Side-Chain Replacements in a Nanobody Directed at a DUF4258 Protein

The starting design was a 117-residue nanobody (VHH), modelled with all three of its complementarity-determining regions (CDRs) against a largely acidic face of its target, a DUF4258 domain-containing protein from the FCB group of bacteria. All structures and effects on binding described here were computed, and none was measured. Residues are numbered sequentially along each chain, without an antibody numbering scheme.

Target sequence, possibly one domain of the protein: MQNRLKLRRHAHERRFKRDIRRDEIREVLENGEVIEERPEATPFPKYTMLGWTRYGSRPLHVVAADDEEKDVTYVLTVYEPDPDLWTDDFREKRD

Starting design: QVQLVESGGGLVQAGDSLRLSCAASGRNFELLTMGWFRQAPGKERERVASIRSRSGTTDYADSVKGRFTISRDNAKRTLYLQMNTLKPEDTAVYYCAARFIGLDWYWGQGTQVTVSS

A model of the two together, with the target as the first chain:
């Protein structure tokens, strides 16, 4: 798992400042729901997953891209979605 | 959580065929890379066949090429292994396995395949 899940620079900086652990990111990728896909994205298809950590009290969005050939998932960004910008279930942006 | 349940194992004679099935539960079945692994007594677990989530690309161990075929049915959320021309050295516990790209494997409980001469 560790060498196959690679955080890009922006995700590294974001997770450190927001106290988001690698195991929380893994939990979202394993158990979460895909809420947005960009299958046409290059060089790899991208997707956003919504998951809940800290016993369901913390919503997270993980934006990732899969390199199937190398069996690597790149985590492009990760954040706790802003309730002012997202619907109550955090699946869609408001307005 | 992905849960995997295998079926179709048994005792057969050399030259026979068997078809293994693996029912998967959990979210995002279509995103899973899946495979079959086997472990004979006293040996390490080995990959038998795998099928990738997006491309559907299959890969086989050299020892089973031309004899075994992996496939899956997304509508039924089921992975299959068709095993033809079975040999005594195919005797093992066969495990269904699944994972999301970049993450660790989920494992089924295993099903015994025994091939007698």

In CDR1, R27 formed a salt bridge with target E33, and N28 hydrogen-bonded to the backbone of target G32, beside a backbone hydrogen bond from framework Q1 to target N31. In CDR2, residues 52 to 55 gathered around the target's loop residue E68, with R54 also reaching P45 and D66. In CDR3, R99 paired with target D71, F100 and L103 rested on the target's helical E30, and D104 touched target M1. Binder I101 lay against target D66, E68, D71 and V72 and made a backbone hydrogen bond to T73. Each variant was built on, and compared with, the best design at that point, called the working design.

1. The CDR3 replacements R99->H and D104->L were together predicted to diminish binding. R99 had formed a salt bridge with target D71, despite lying near the like charge of target R4, and D104 had touched target M1. The variant could not be placed reliably on the target. Histidine is shorter than arginine and mostly uncharged, so a lost salt bridge was a plausible cause, but the effects of the two replacements could not be separated.

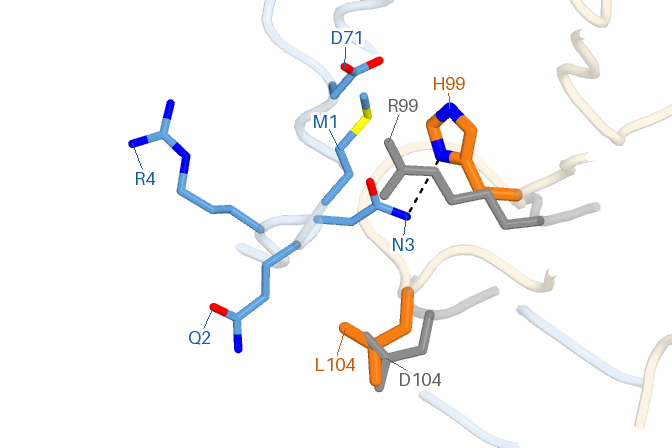
R99->H and D104->L near target M1, R4 and D71, with old side chains in gray, new ones in orange and target residues in blue. In every panel, a dashed line is a polar contact in that particular model; the discussion ignores those that don't recur across predictions.

2. With R27->I in CDR1, predicted affinity decreased. The arginine had paired with target E33, a partner for which the short hydrocarbon side chain of isoleucine offers neither charge nor hydrogen bonds. That mismatch may have contributed, although the variant's position on the target was too uncertain to show new contacts. R27 was retained.

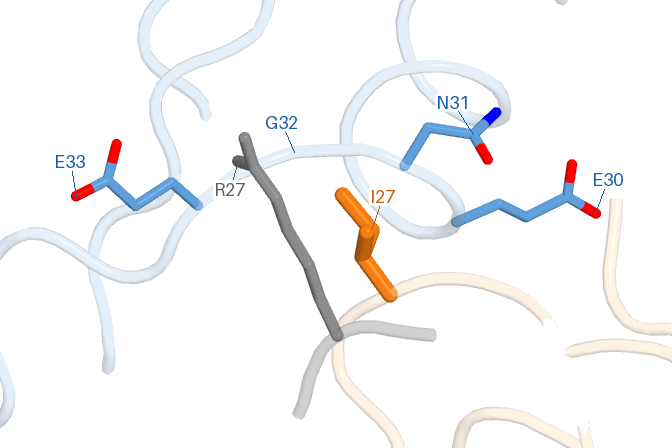
R27->I beside target residues E30 to E33.

3. The CDR2 replacement S53->A left predicted binding about the same. Serine had hydrogen-bonded to target E68, whereas alanine, lacking the hydroxyl, only grazed it. The bond appeared dispensable, perhaps because binder R54 and S55 also held E68. With nothing gained, the serine stayed.

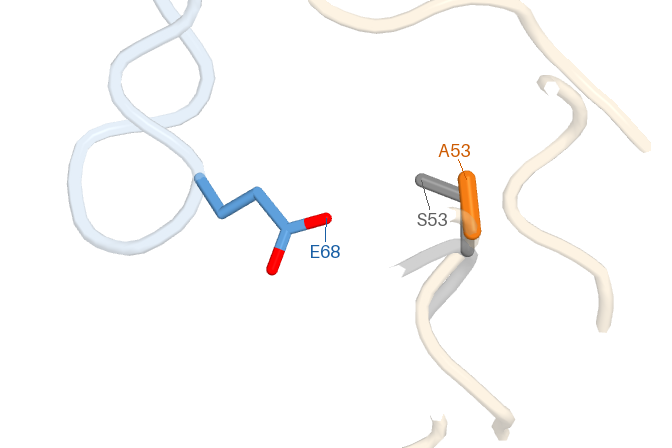
S53->A next to target E68.

4. The variant carrying R52->K in CDR2 was predicted to bind more tightly. Lysine lay against target E68 just as arginine had, keeping a positive charge near the acidic loop with a smaller end group. Elsewhere, the salt bridge from binder R27 to target E33 disappeared. These contacts did not explain the gain, but they suggested that this bridge was not essential. The variant became the working design.

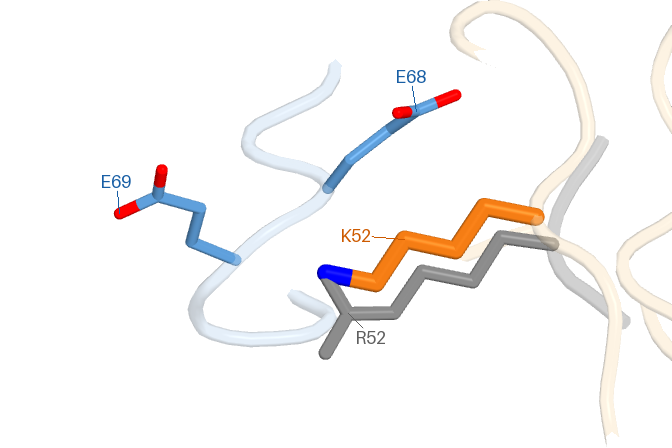
R52->K beside target E68 and E69.

5. Y106->F, at the end of CDR3, made no appreciable difference to predicted affinity. Both aromatic rings merely brushed target E30, so the tyrosine hydroxyl apparently contributed little. The working design kept Y106.

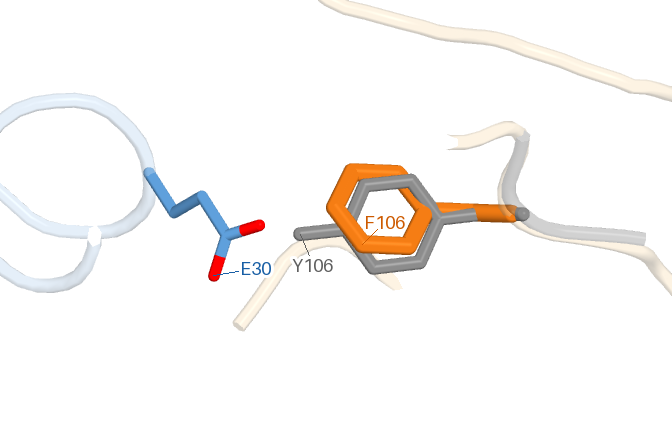
Y106->F near target E30.

6. After S55->M in CDR2, the design ranked worse. Serine had hydrogen-bonded to target E68 through both its backbone and its side chain, and the methionine variant had no dependable binding geometry. Methionine lacks the hydroxyl and needs more room, and either difference could have disturbed the close fit around the glutamate. The replacement was dropped.

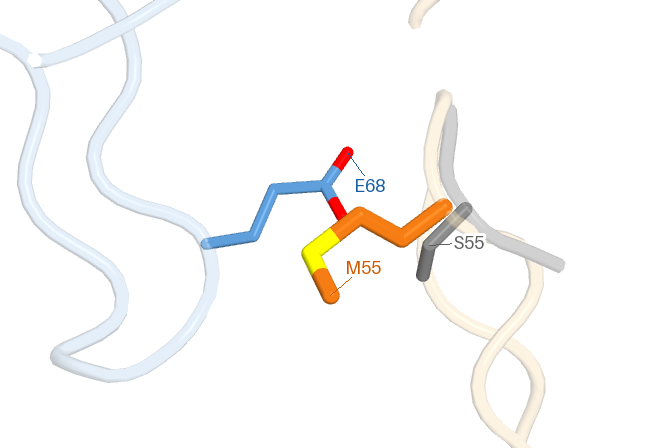
S55->M next to target E68.

7. F100->P in CDR3 was predicted to weaken binding. The phenylalanine ring had rested on target E30, but proline kept no consistent contact. The neighbouring binder residue I101 also shifted, leaving target D66, E68 and D71 for Y47 and T73. Because proline restricts the backbone, the cost may have come from a reshaped loop as well as from the missing ring. F100 remained.

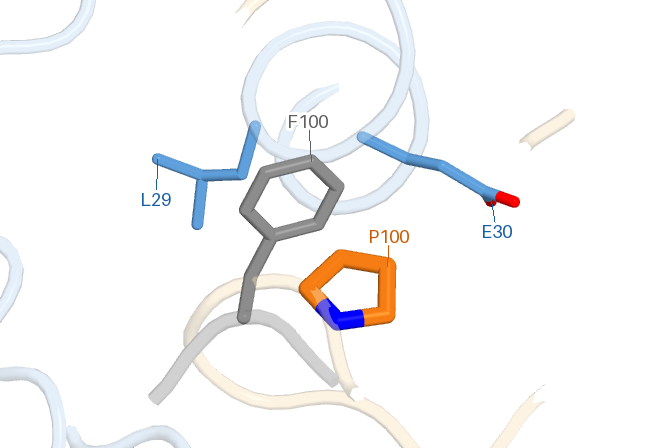
F100->P beside target L29 and E30.

8. With R99->N in CDR3, predicted affinity decreased sharply. Asparagine removed the positive charge near target R4, but it also gave up the salt bridge to target D71, and no convincing arrangement of the complex emerged. Together with variant 1, this suggested that the reach and charge of arginine were worth more than any repulsion from R4. The arginine was kept.

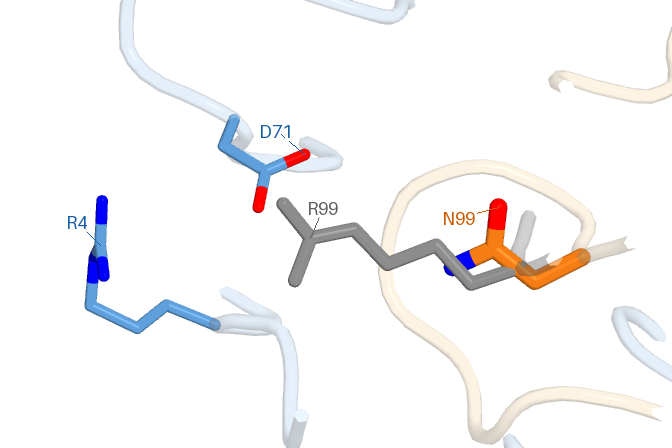
R99->N with target R4 and D71.

9. The CDR3 replacement D104->A was predicted to diminish binding. Aspartate had lain against target M1, whereas alanine had no lasting contact, and a new hydrogen bond from binder K52 to the backbone of target E68 did not compensate. The aspartate may have helped through its contact or by supporting the loop's shape. Its replacement could therefore have contributed to the loss in variant 1 as well, and D104 stayed.

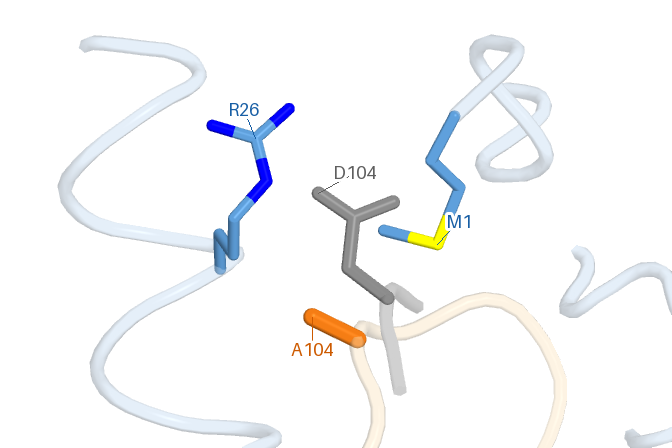
D104->A near target M1 and R26.

10. R54->Y in CDR2 was predicted to boost binding. In the working design, the arginine had formed a salt bridge with target E37, touched P45 and made a backbone hydrogen bond to E68. Tyrosine gave up the bridge but kept the backbone bond, lay against target P45, D66 and E68, and hydrogen-bonded to D66. The bridge from binder R27 to target E33 also returned. A broad ring with a polar tip seemed to suit this site, covering the proline while offering a partner to the aspartate. Y54 was carried forward.

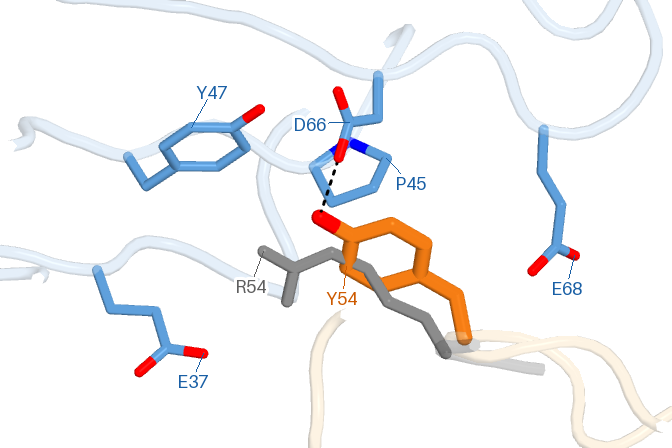
R54->Y among target E37, P45, Y47, D66 and E68.

11. Replacing the binder's own E30 in CDR1, E30->D, left the ranking essentially unchanged. Neither acidic side chain made a persistent contact with the target. Binder N28 gained a hydrogen bond to the backbone of target V34, without evident benefit, and the replacement was not adopted.

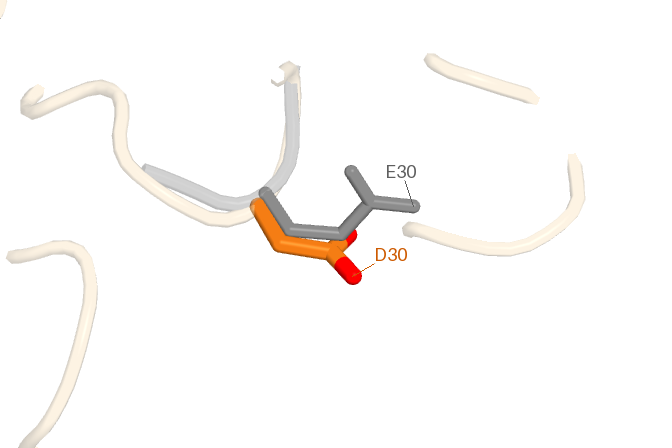
Binder E30->D, with no target residue close enough to be drawn.

12. When T57->R in CDR2 was combined with Y106->R in CDR3, predicted affinity increased. Threonine had made no regular contact and tyrosine had only skimmed target E30. R57 now formed a salt bridge with target E69, and R106 formed another with target E30. Binder Q1 also settled against that E30, and L103 regained a backbone hydrogen bond to target R4. The long, positive side chains probably helped by reaching acids that had been underused, although neither could be credited alone. Both entered the working design.

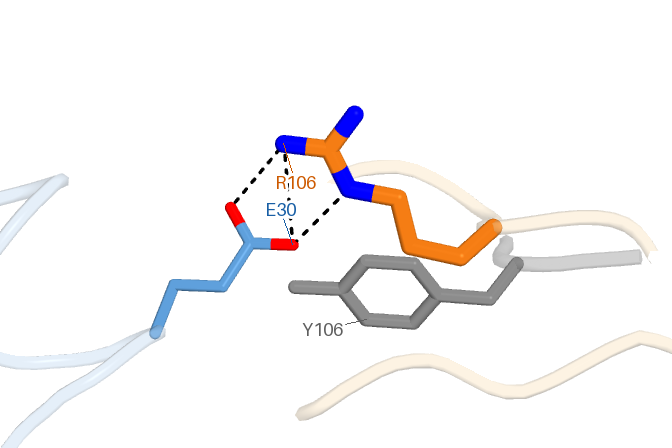
Y106->R beside target E30.

13. The CDR1 variant L31->F was predicted to bind more weakly. Leucine had been in marginal contact with target V34 and M49, and the larger ring pressed against V34 and E37. Other contacts appeared, including binder K52 with target D71 and binder F100 with target Y47. However, binder Q1 and F100 left target E30, and I101 left target V72. The added bulk seemed to shift the nanobody into a less favourable fit, so L31 was retained.

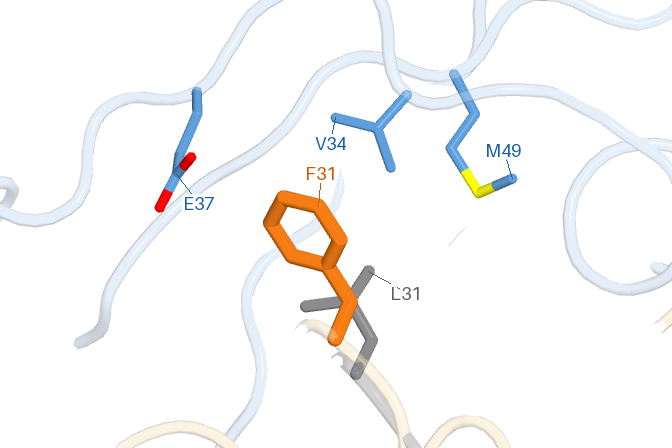
L31->F near target V34, E37 and M49.

14. W105->L in CDR3 had little effect on predicted binding. Neither residue touched the target consistently, which was in keeping with a position outside the interface. The working design kept its tryptophan.

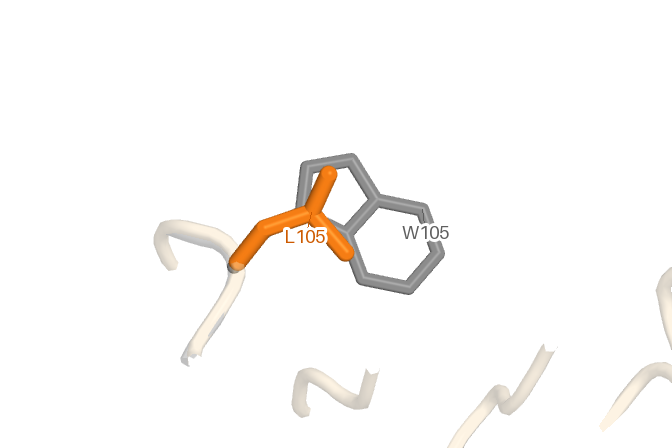
W105->L, with no target residue close enough to be drawn.

15. S53->A, now made in the updated CDR2, again ranked about the same. Serine had bonded to target E68 through both backbone and side chain. Alanine preserved the backbone bond, and binder I101 gained contact with target T73. As in variant 3, the hydroxyl appeared optional, and the working design was unchanged.

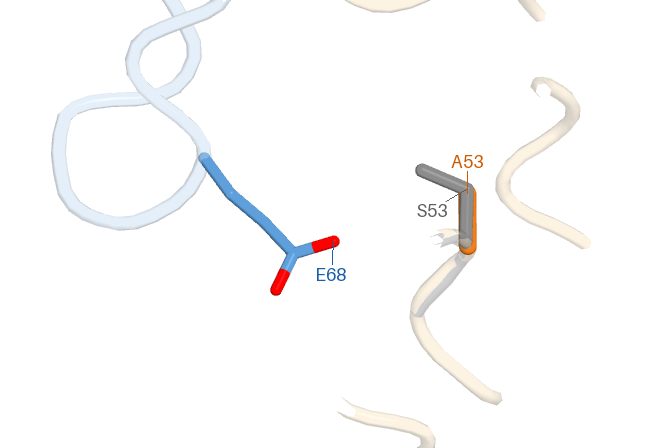
S53->A at target E68.

16. The CDR2 reversion Y54->R was predicted to diminish binding. Arginine restored the salt bridge with target E37 and kept both the P45 contact and the backbone bond to E68. It lost the ring's packing against target D66 and E68, along with the hydrogen bond to D66. This agreed with variant 10 and suggested that the snug tyrosine was worth more here than an additional charge pair. Y54 stayed.

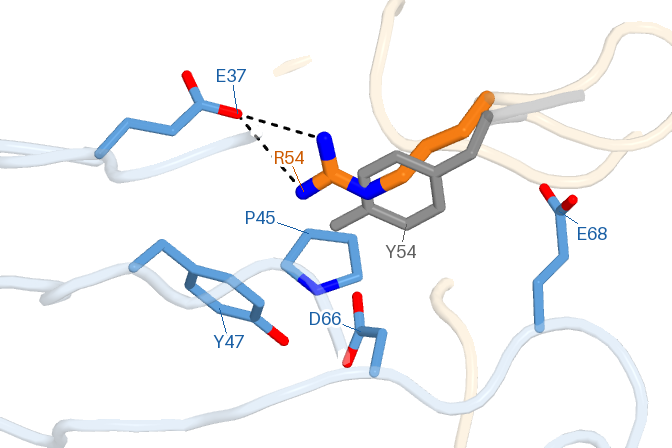
Y54->R among target E37, P45, Y47, D66 and E68.

17. With Y54->S in CDR2, the nanobody was predicted to bind far more weakly. Only the backbone hydrogen bond to target E68 survived at this position. Serine has a hydroxyl, but it was apparently too short to reach target D66 or cover P45. The order of tyrosine, then arginine, then serine followed how fully each side chain engaged the site, and tyrosine was kept.

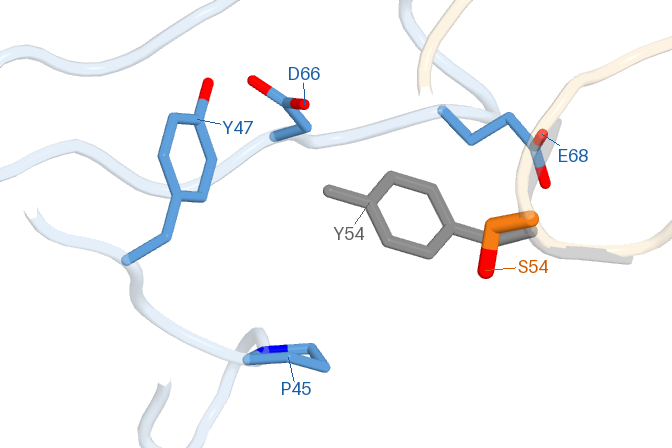
Y54->S near target P45, Y47, D66 and E68.

18. L103->K in CDR3 produced a large decrease in predicted affinity. Leucine had nestled against R26, L29 and E30 of the target helix while its backbone bonded to target R4. Lysine touched target M1 and E30 and formed a salt bridge with E30, but lost the other contacts. Binder Q1 also left target E30 and N31, while R27 and N28 made new contacts with target N31 and V34, respectively. The charge pair apparently could not replace hydrophobic packing on the helix, and the variant was set aside.

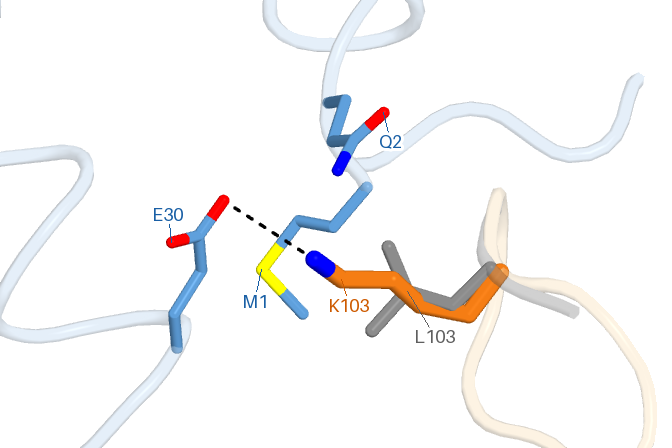
L103->K near target M1, Q2 and E30, with the old binder laid onto the new pose.

19. The combination of Y54->R in CDR2 and L103->V in CDR3 ranked far worse. It removed the tyrosine from target P45, D66 and E68 and shortened the side chain that had reached target R26, L29 and E30. No reliable placement of the binder resulted. Since Y54->R alone had cost less in variant 16, valine probably added to the loss, although it was not tested by itself. Neither replacement was kept.

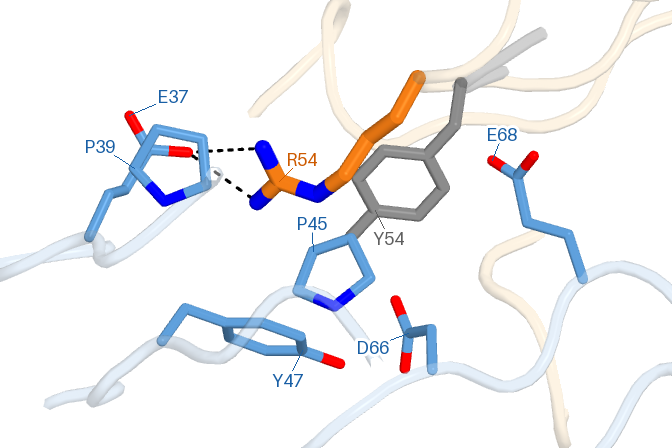
Y54->R among target E37, P39, P45, Y47, D66 and E68.

The best design overall was variant 12, which differed from the start by R52->K, R54->Y, T57->R and Y106->R. It ranked far better than the starting design, and its interface was predicted with moderate confidence.

Final design: QVQLVESGGGLVQAGDSLRLSCAASGRNFELLTMGWFRQAPGKERERVASIKSYSGRTDYADSVKGRFTISRDNAKRTLYLQMNTLKPEDTAVYYCAARFIGLDWRWGQGTQVTVSS

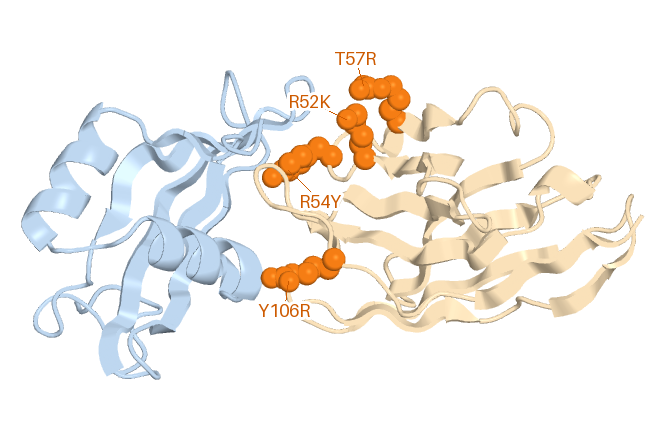
The whole final complex, with the target in pale blue, the binder in pale orange and the side chains that differ from the start as orange spheres.

Against this target, the predictions favoured close packing at two sites. At target P45, D66 and E68, they preferred tyrosine at binder position 54, flanked by lysine at 52 and a small hydrogen-bonding serine at 55. At the target helix bearing R26, L29 and E30, they preferred leucine at binder position 103, supported by F100 and with D104 retained. Binder I101 sat against the target's D66 to T73 segment, but was never replaced, so its requirements remained untested.

Around these sites, the predictions favoured long, positive side chains facing the target's acids: binder R99 for D71, R27 near E33, and R57 and R106, assessed only as a pair, for E69 and E30. Binder positions 30, 53 and 105 tolerated the replacements tried. The changes to avoid were shorter, uncharged residues at 27 or 99, extra bulk at 31 or 55, proline at 100, alanine at 104, a small residue at 54, and any trade of the packing at 54 or 103 for a salt bridge.